Substitutions in a nanobody designed against a Bacteroidota zinc ribbon protein

The target is a zinc ribbon domain-containing protein from Bacteroidota, possibly a single domain of it. Its site is largely helical and mixes hydrophobic, polar and charged side chains. All structures and binding effects described here are predicted by computation, and none has been measured.

Target sequence: MDKDRIKYILKYYSYLMTEKESAAWRHWKSIYKIKGSQSSLNQKNSKIKILLKKGWVTENVEILNLLDNGIDEFEKKTAIRIDKENKINYNYCPKCGKLTRTPKAKQCRYCRYEWH

Starting nanobody (VHH): QVQLQESGGGLVQAGGSLKLSCTASGLISSLQVMGWFRQIARKKREFVASIIPSSGSTNYLDSVKGRFIISRDDAKNTLYLQMNSLKPEDTAVYYCAAAVFLLFLRNPKFYDYWGQGTQVTVSS

Numbering runs sequentially along each chain, not by an antibody scheme. Substituted positions always belong to the binder, and the residues they touch to the target. Each mutant is made from, and compared with, the best design so far, called the incumbent.

1. The first mutant changes L to R at position 102 and L to A at position 105, both in CDR3. L102 lies against target E59 and L64, with a backbone hydrogen bond to H27, while L105 covers V61 and L64. The pair is predicted to be strongly deleterious, and no reliable binding pose emerges. Removing both leucines from around target L64 probably dismantles a hydrophobic patch.

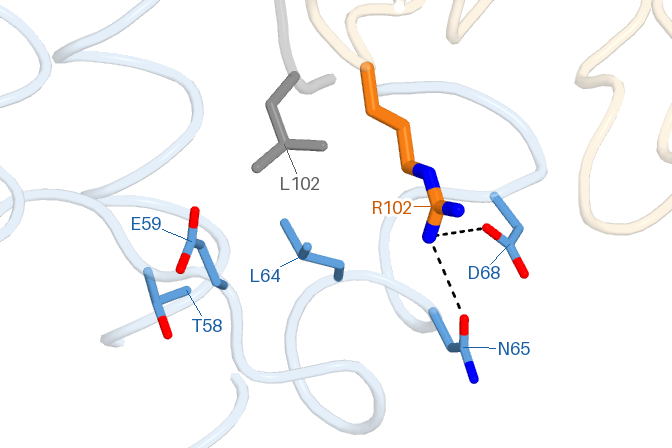
L to R at position 102 near target E59, L64 and D68, with the old side chain gray, the new one orange and target residues blue. Each close-up shows one of several predicted models, with close polar atoms joined by dashes; the text counts only contacts that most of the models share.

2. CDR3 residue L103, which rests on target W28 and I31, is changed from L to F. The predicted effect is neutral. Phenylalanine keeps both contacts and reaches Y32 and K35, and binder Q32 gains contact with I48. There seems to be room for a ring here, but no reward for it.

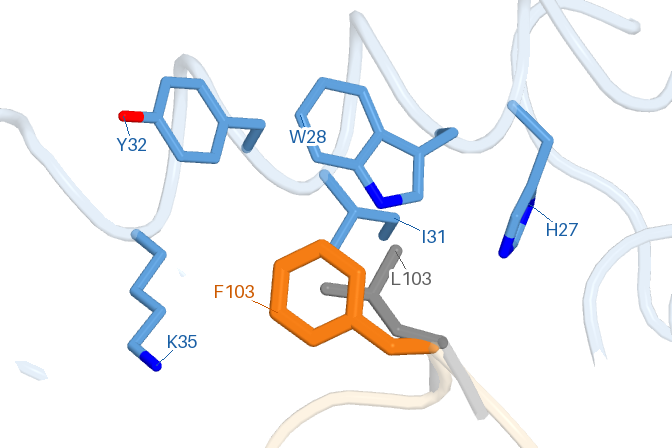
L to F at position 103, with target W28, I31, Y32 and K35.

3. Two CDR3 rings gain hydroxyls: F to Y at position 101 and F to Y at position 110. F101 sits among target I31, K35, K44 and I48, whereas F110 only grazes K35. This mutant is predicted to be neutral. Y101 retains all but K44, and Y110 has no persistent contact. The preserved ring at 101 probably does much the same job as before.

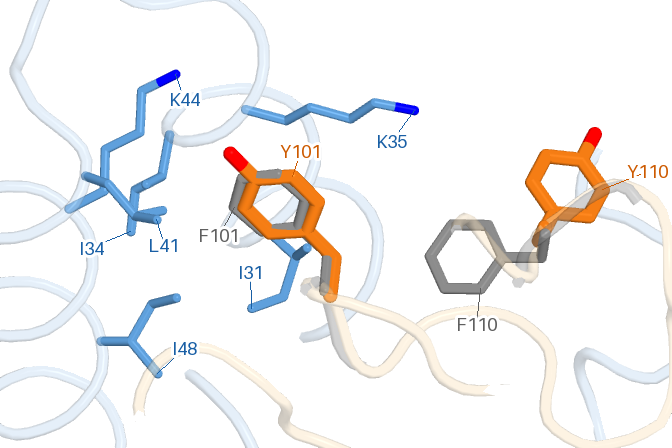
F to Y at positions 101 and 110, with target I31, K35, K44 and I48.

4. In CDR2, N to G at position 59 removes a side chain that touches target V61 and hydrogen-bonds to N65. Predicted binding is essentially unchanged. Glycine only brushes V61, suggesting that the hydrogen bond contributes little, perhaps because water serves these polar groups equally well.

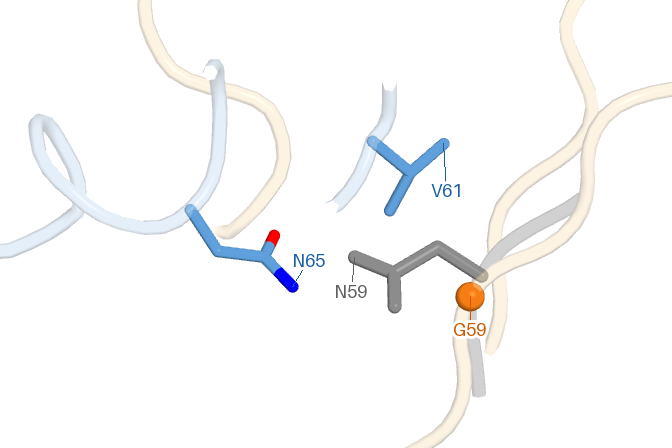
N to G at position 59, beside target V61 and N65.

5. The substitution L to F at position 102 replaces the leucine lodged against target E59 and L64, whose backbone bonds to H27. It is predicted to be deleterious, and the complex cannot be placed with confidence. Since phenylalanine is also hydrophobic, this spot probably selects for leucine's size and shape.

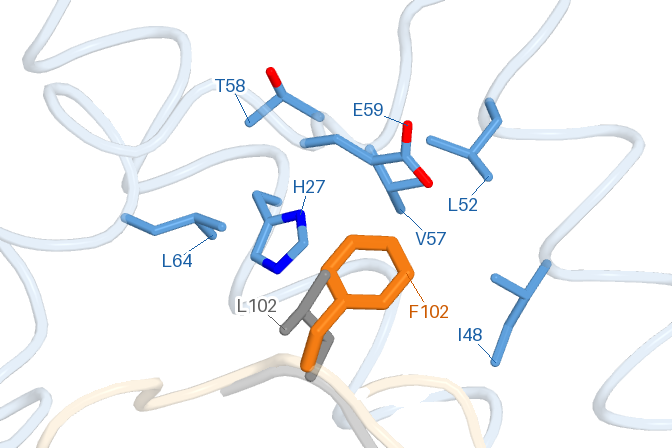
L to F at position 102, with target H27, L52, E59 and L64.

6. This mutant combines S to D at position 57 in CDR2, L to G at position 103 and N to S at position 107 in CDR3. S57 lightly touches target E59 and V61, L103 rests on W28 and I31, and N107 grazes D68. The combination is predicted to be deleterious and yields no dependable pose. Lost hydrophobic cover at 103 or a new negative charge near target E59 could be responsible.

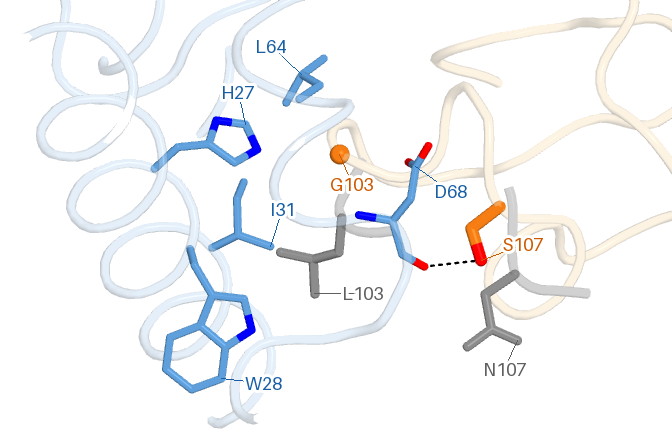
L to G at position 103 and N to S at position 107, with target W28, I31 and D68.

7. L to I at position 105 rearranges the side chain covering target V61 and L64. The prediction is neutral. Isoleucine keeps both contacts, so this patch appears to accept either branching pattern.

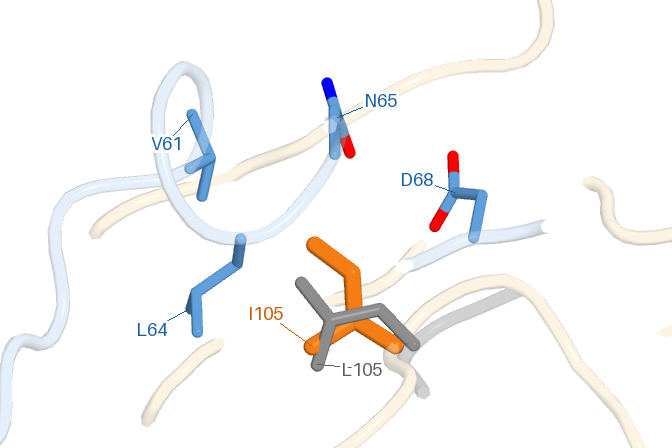
L to I at position 105, next to target V61 and L64.

8. N to V at position 59 replaces the asparagine that contacts target V61 and hydrogen-bonds to N65. The substitution is predicted to be beneficial, and this mutant becomes the incumbent. Valine gives up the hydrogen bond but stays against V61. Because glycine brought no gain, the likely advantage is a nonpolar partner for V61, rather than mere removal of the amide.

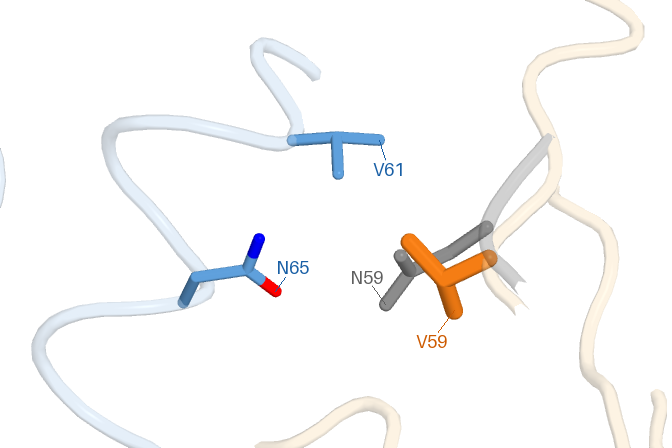
N to V at position 59, with target V61 and N65.

9. S to R at position 54 in CDR2 is paired with L to I at position 103. In the incumbent, S54 hydrogen-bonds to target E59 and L103 contacts I31. Together they are predicted to be neutral, and neither is retained. R54 lies along E59 and forms a salt bridge, while I103 still meets I31. Either both effects are small or they cancel.

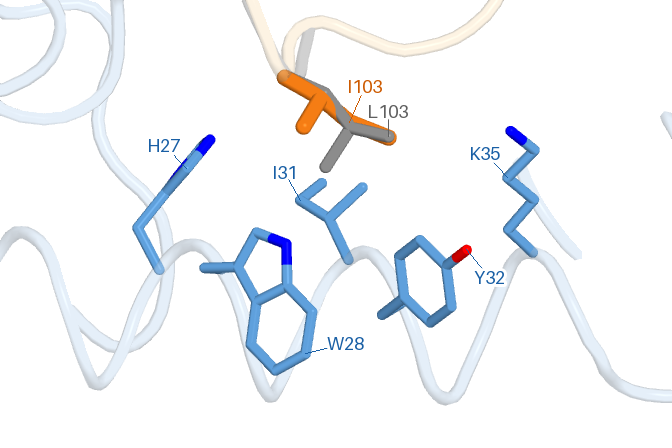
L to I at position 103, with target W28, I31 and Y32.

10. In CDR3, F to R at position 104 replaces a ring lying on target L67 and G70. A beneficial effect is predicted, and the mutant takes over as incumbent. Arginine contacts W28, N69 and G70 and hydrogen-bonds to the backbone of D68. Binder L27 and V100 now reach target L41, and binder F110 reaches W28, although binder L105 leaves V61. Arginine probably suits this junction of helix and loop because its long stem can pack while its tip donates a hydrogen bond.

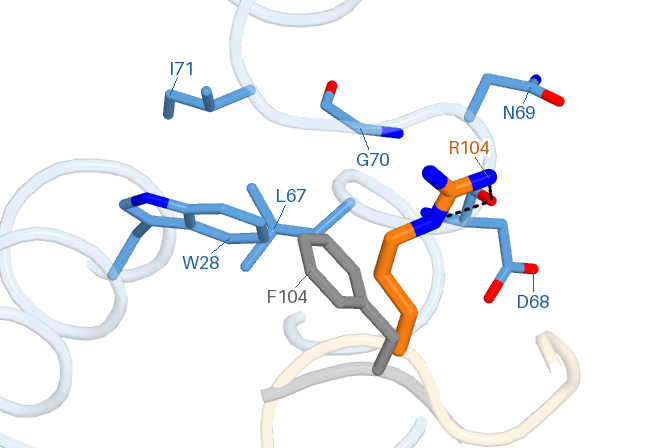
F to R at position 104, with target W28, L67, D68, N69 and G70.

11. The substitutions span all three CDRs: L to S at position 27, S to D at position 55 and R to M at position 106. L27 contacts target L41, S55 brushes E59, and R106 forms a salt bridge with D68. The mutant is predicted to be strongly deleterious, with no trustworthy pose. It removes a hydrophobic contact, cancels a salt bridge and puts an acid near target E59, any of which could contribute.

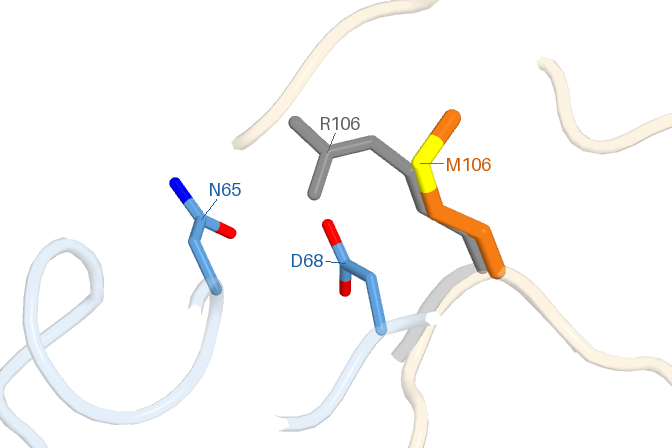
R to M at position 106, laid onto the earlier design's pose, with target N65 and D68.

12. Q to R at position 32 in CDR1 accompanies V to G at position 100 and R to F at position 104 in CDR3. Q32 hydrogen-bonds to target N45, V100 touches L41, and R104 bonds to the D68 backbone. The predicted effect is deleterious. R32 bonds to both side chain and backbone of N45 and meets I48, but G100 merely grazes I48. F104 lies on W28, L67 and G70 without the hydrogen bond, and binder F110 loses W28. Undoing the arginine at 104 plausibly explains part of the decline.

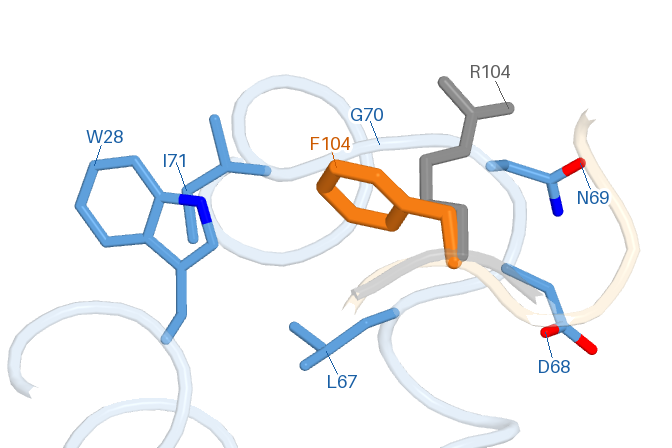
R to F at position 104, with target W28, L67, D68 and G70.

13. This mutant carries L to F at position 27, S to G at position 55 and R to W at position 106. The old residues respectively contact target L41, graze E59 and pair with the charge of D68. The set is predicted to be strongly deleterious. F27 touches L41 and N42, G55 still grazes E59, and binder F110 loses W28. W106 lies against D68 without a salt bridge, a loss shared with mutant 11 that makes it a leading suspect, though an unproven one.

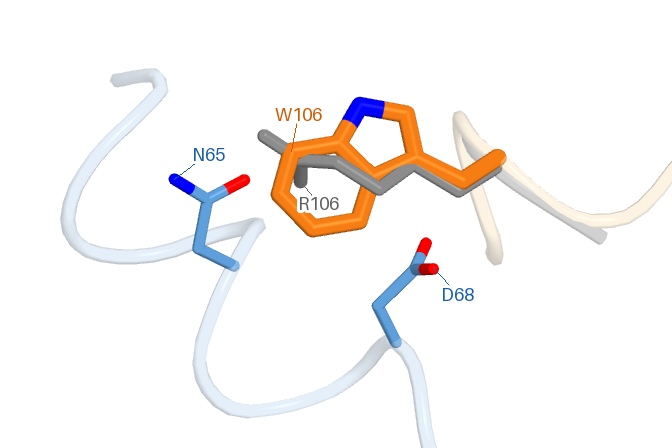
R to W at position 106, beside target N65 and D68.

14. Q to Y at position 32, F to R at position 101 and R to F at position 104 are made together. Q32 bonds to target N45, F101 sits among I31, K35, K44 and I48, and R104 bonds to the D68 backbone. The prediction is strongly deleterious, and the pose is unresolved. Besides reversing the gain at 104, the mutant puts a positive charge near two target lysines, which is probably unfavorable.

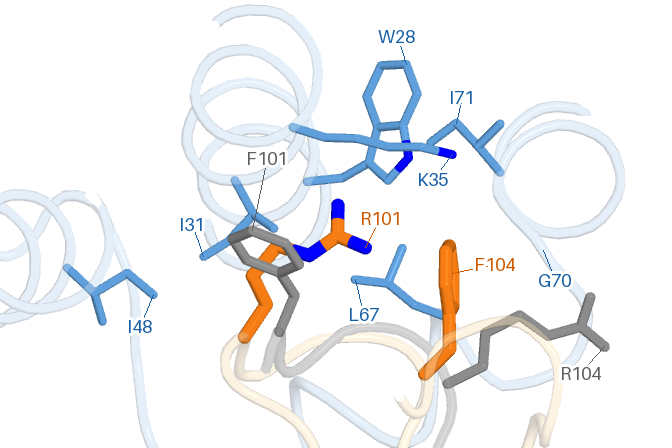
R to F at position 104 and F to R at position 101, with target W28, I31, K35, I48 and L67.

15. R to L at position 104 alters only the residue that contacts target W28, N69 and G70 and bonds to the D68 backbone. It is predicted to be deleterious. Leucine touches W28, L67 and G70, as phenylalanine does, and likewise cannot make the hydrogen bond. Hydrophobic contact alone appears to be second best here.

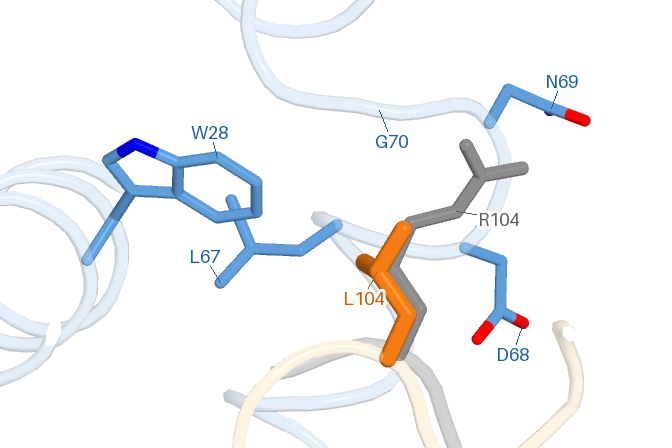
R to L at position 104, with target W28, L67, D68, N69 and G70.

16. S to A at position 54 removes a hydroxyl that hydrogen-bonds to target E59. The substitution is predicted to be neutral. Alanine makes only slight contact with E59, so the serine's bond seems dispensable.

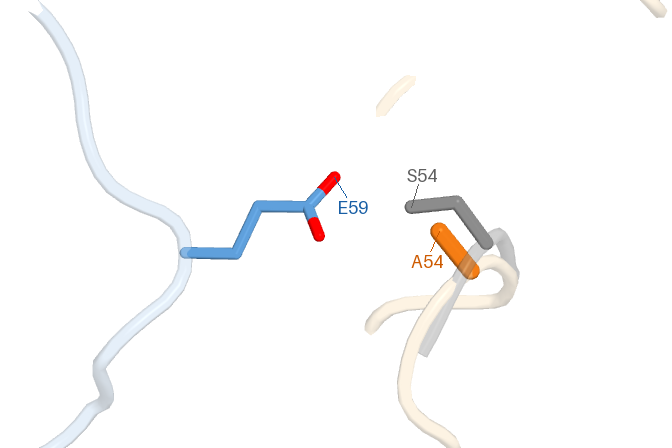
S to A at position 54, beside target E59.

17. S to R at position 54 is combined with F to Y at position 101. S54 bonds to target E59, and F101 contacts I31, K35, K44 and I48. This pair is predicted to be beneficial and gives a new incumbent. R54 forms a salt bridge with E59 and reaches L52, Y101 keeps I31, K35 and I48 while hydrogen-bonding to K44, and binder L103 gains target Y32. Each substitution appeared earlier in a neutral mutant with another partner and background, so neither can be credited alone.

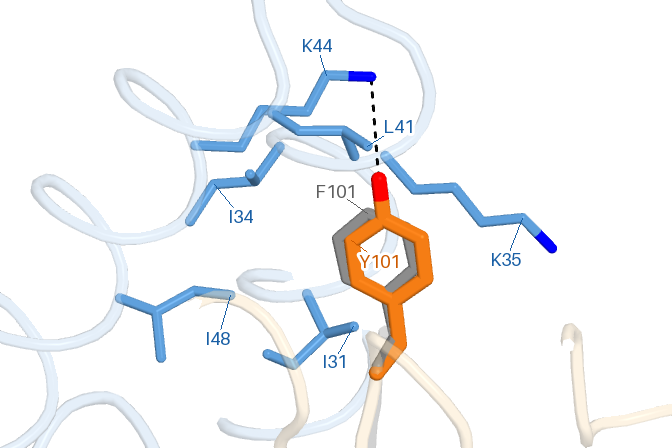
F to Y at position 101, with target I31, K35, K44 and I48.

18. Two neighbors are shortened, V to A at position 100 and Y to A at position 101. V100 now only grazes target I48, while Y101 contacts I31, K35 and I48 and bonds to K44. A deleterious effect is predicted. A100 brushes L41 and I48, and A101 keeps only K35. Binder S30 and Q32 gain contacts with N45 and I48, respectively, but binder S29 loses its backbone bond to N45, R54 loses L52 and L102 loses L64. The missing ring is the likelier cause, given how much it covered.

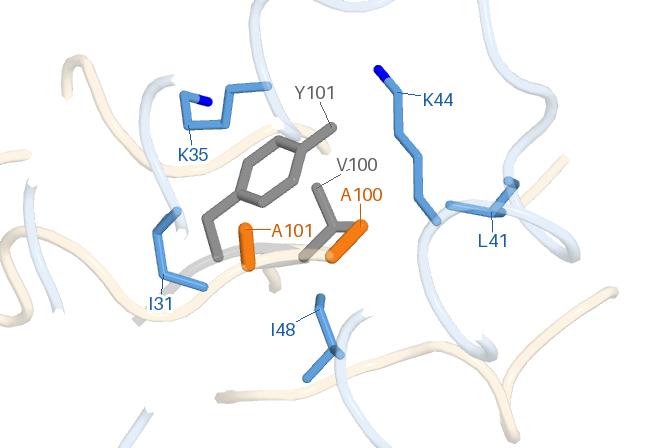
Y to A at position 101 and V to A at position 100, with target I31, K35, L41, K44 and I48.

19. This mutant has S to G at position 57, A to G at position 99 and V to L at position 100. S57 lightly touches target E59 and V61, A99 has no lasting contact, and V100 grazes I48. The combination is predicted to be beneficial and becomes the incumbent. L100 rests against L41, G57 just brushes V61, and G99 makes no steady contact. Leucine's longer reach is a plausible reason, but the glycines may also help by altering loop conformation.

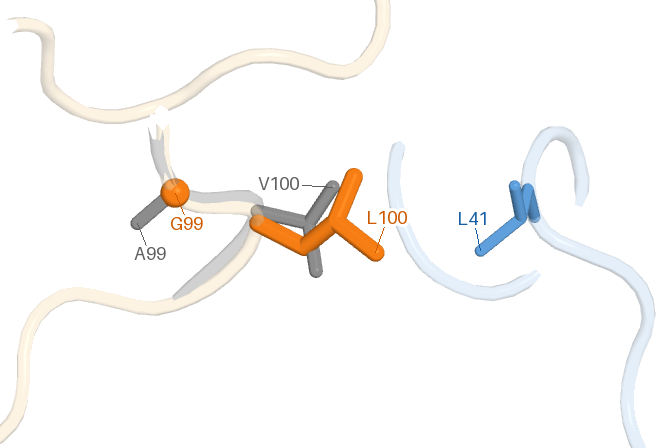
V to L at position 100 and A to G at position 99, with target L41.

Mutant 19 is the best design overall, with a confidently modelled interface and a large predicted improvement over the start. It carries R54, G57, V59, G99, L100, Y101 and R104.

Final sequence: QVQLQESGGGLVQAGGSLKLSCTASGLISSLQVMGWFRQIARKKREFVASIIPRSGGTVYLDSVKGRFIISRDDAKNTLYLQMNSLKPEDTAVYYCAAGLYLLRLRNPKFYDYWGQGTQVTVSS

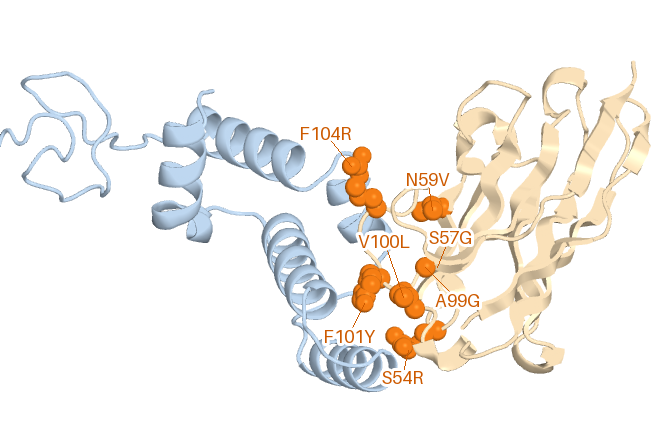
The final complex, with the target pale blue, the binder pale orange and side chains that differ from the start as orange spheres.

The predictions favor an interface carried by binder positions 100 to 106, with a hydrophobic center and specific polar contacts around it. Position 101 suits an aromatic ring against target I31 and I48, with tyrosine able to bond to K44. Position 102 favors leucine against L64. Positions 103 and 105 accept similar hydrophobic side chains, facing I31 and L64 respectively. Arginine is preferred at 104, where it reaches the D68 backbone, and appears worth keeping at 106 for its salt bridge with D68. In CDR2, valine at 59 suits target V61. Arginine at 54 near target E59 and leucine at 100 near L41 are supported only in combination with other substitutions.

The predictions disfavor phenylalanine at 102 and purely hydrophobic residues at 104. With less certainty, because these changes came in groups, they also argue against truncating the hydrophobic CDR3 residues, putting arginine at 101 or 102, removing the charge at 106, and placing acids near target E59.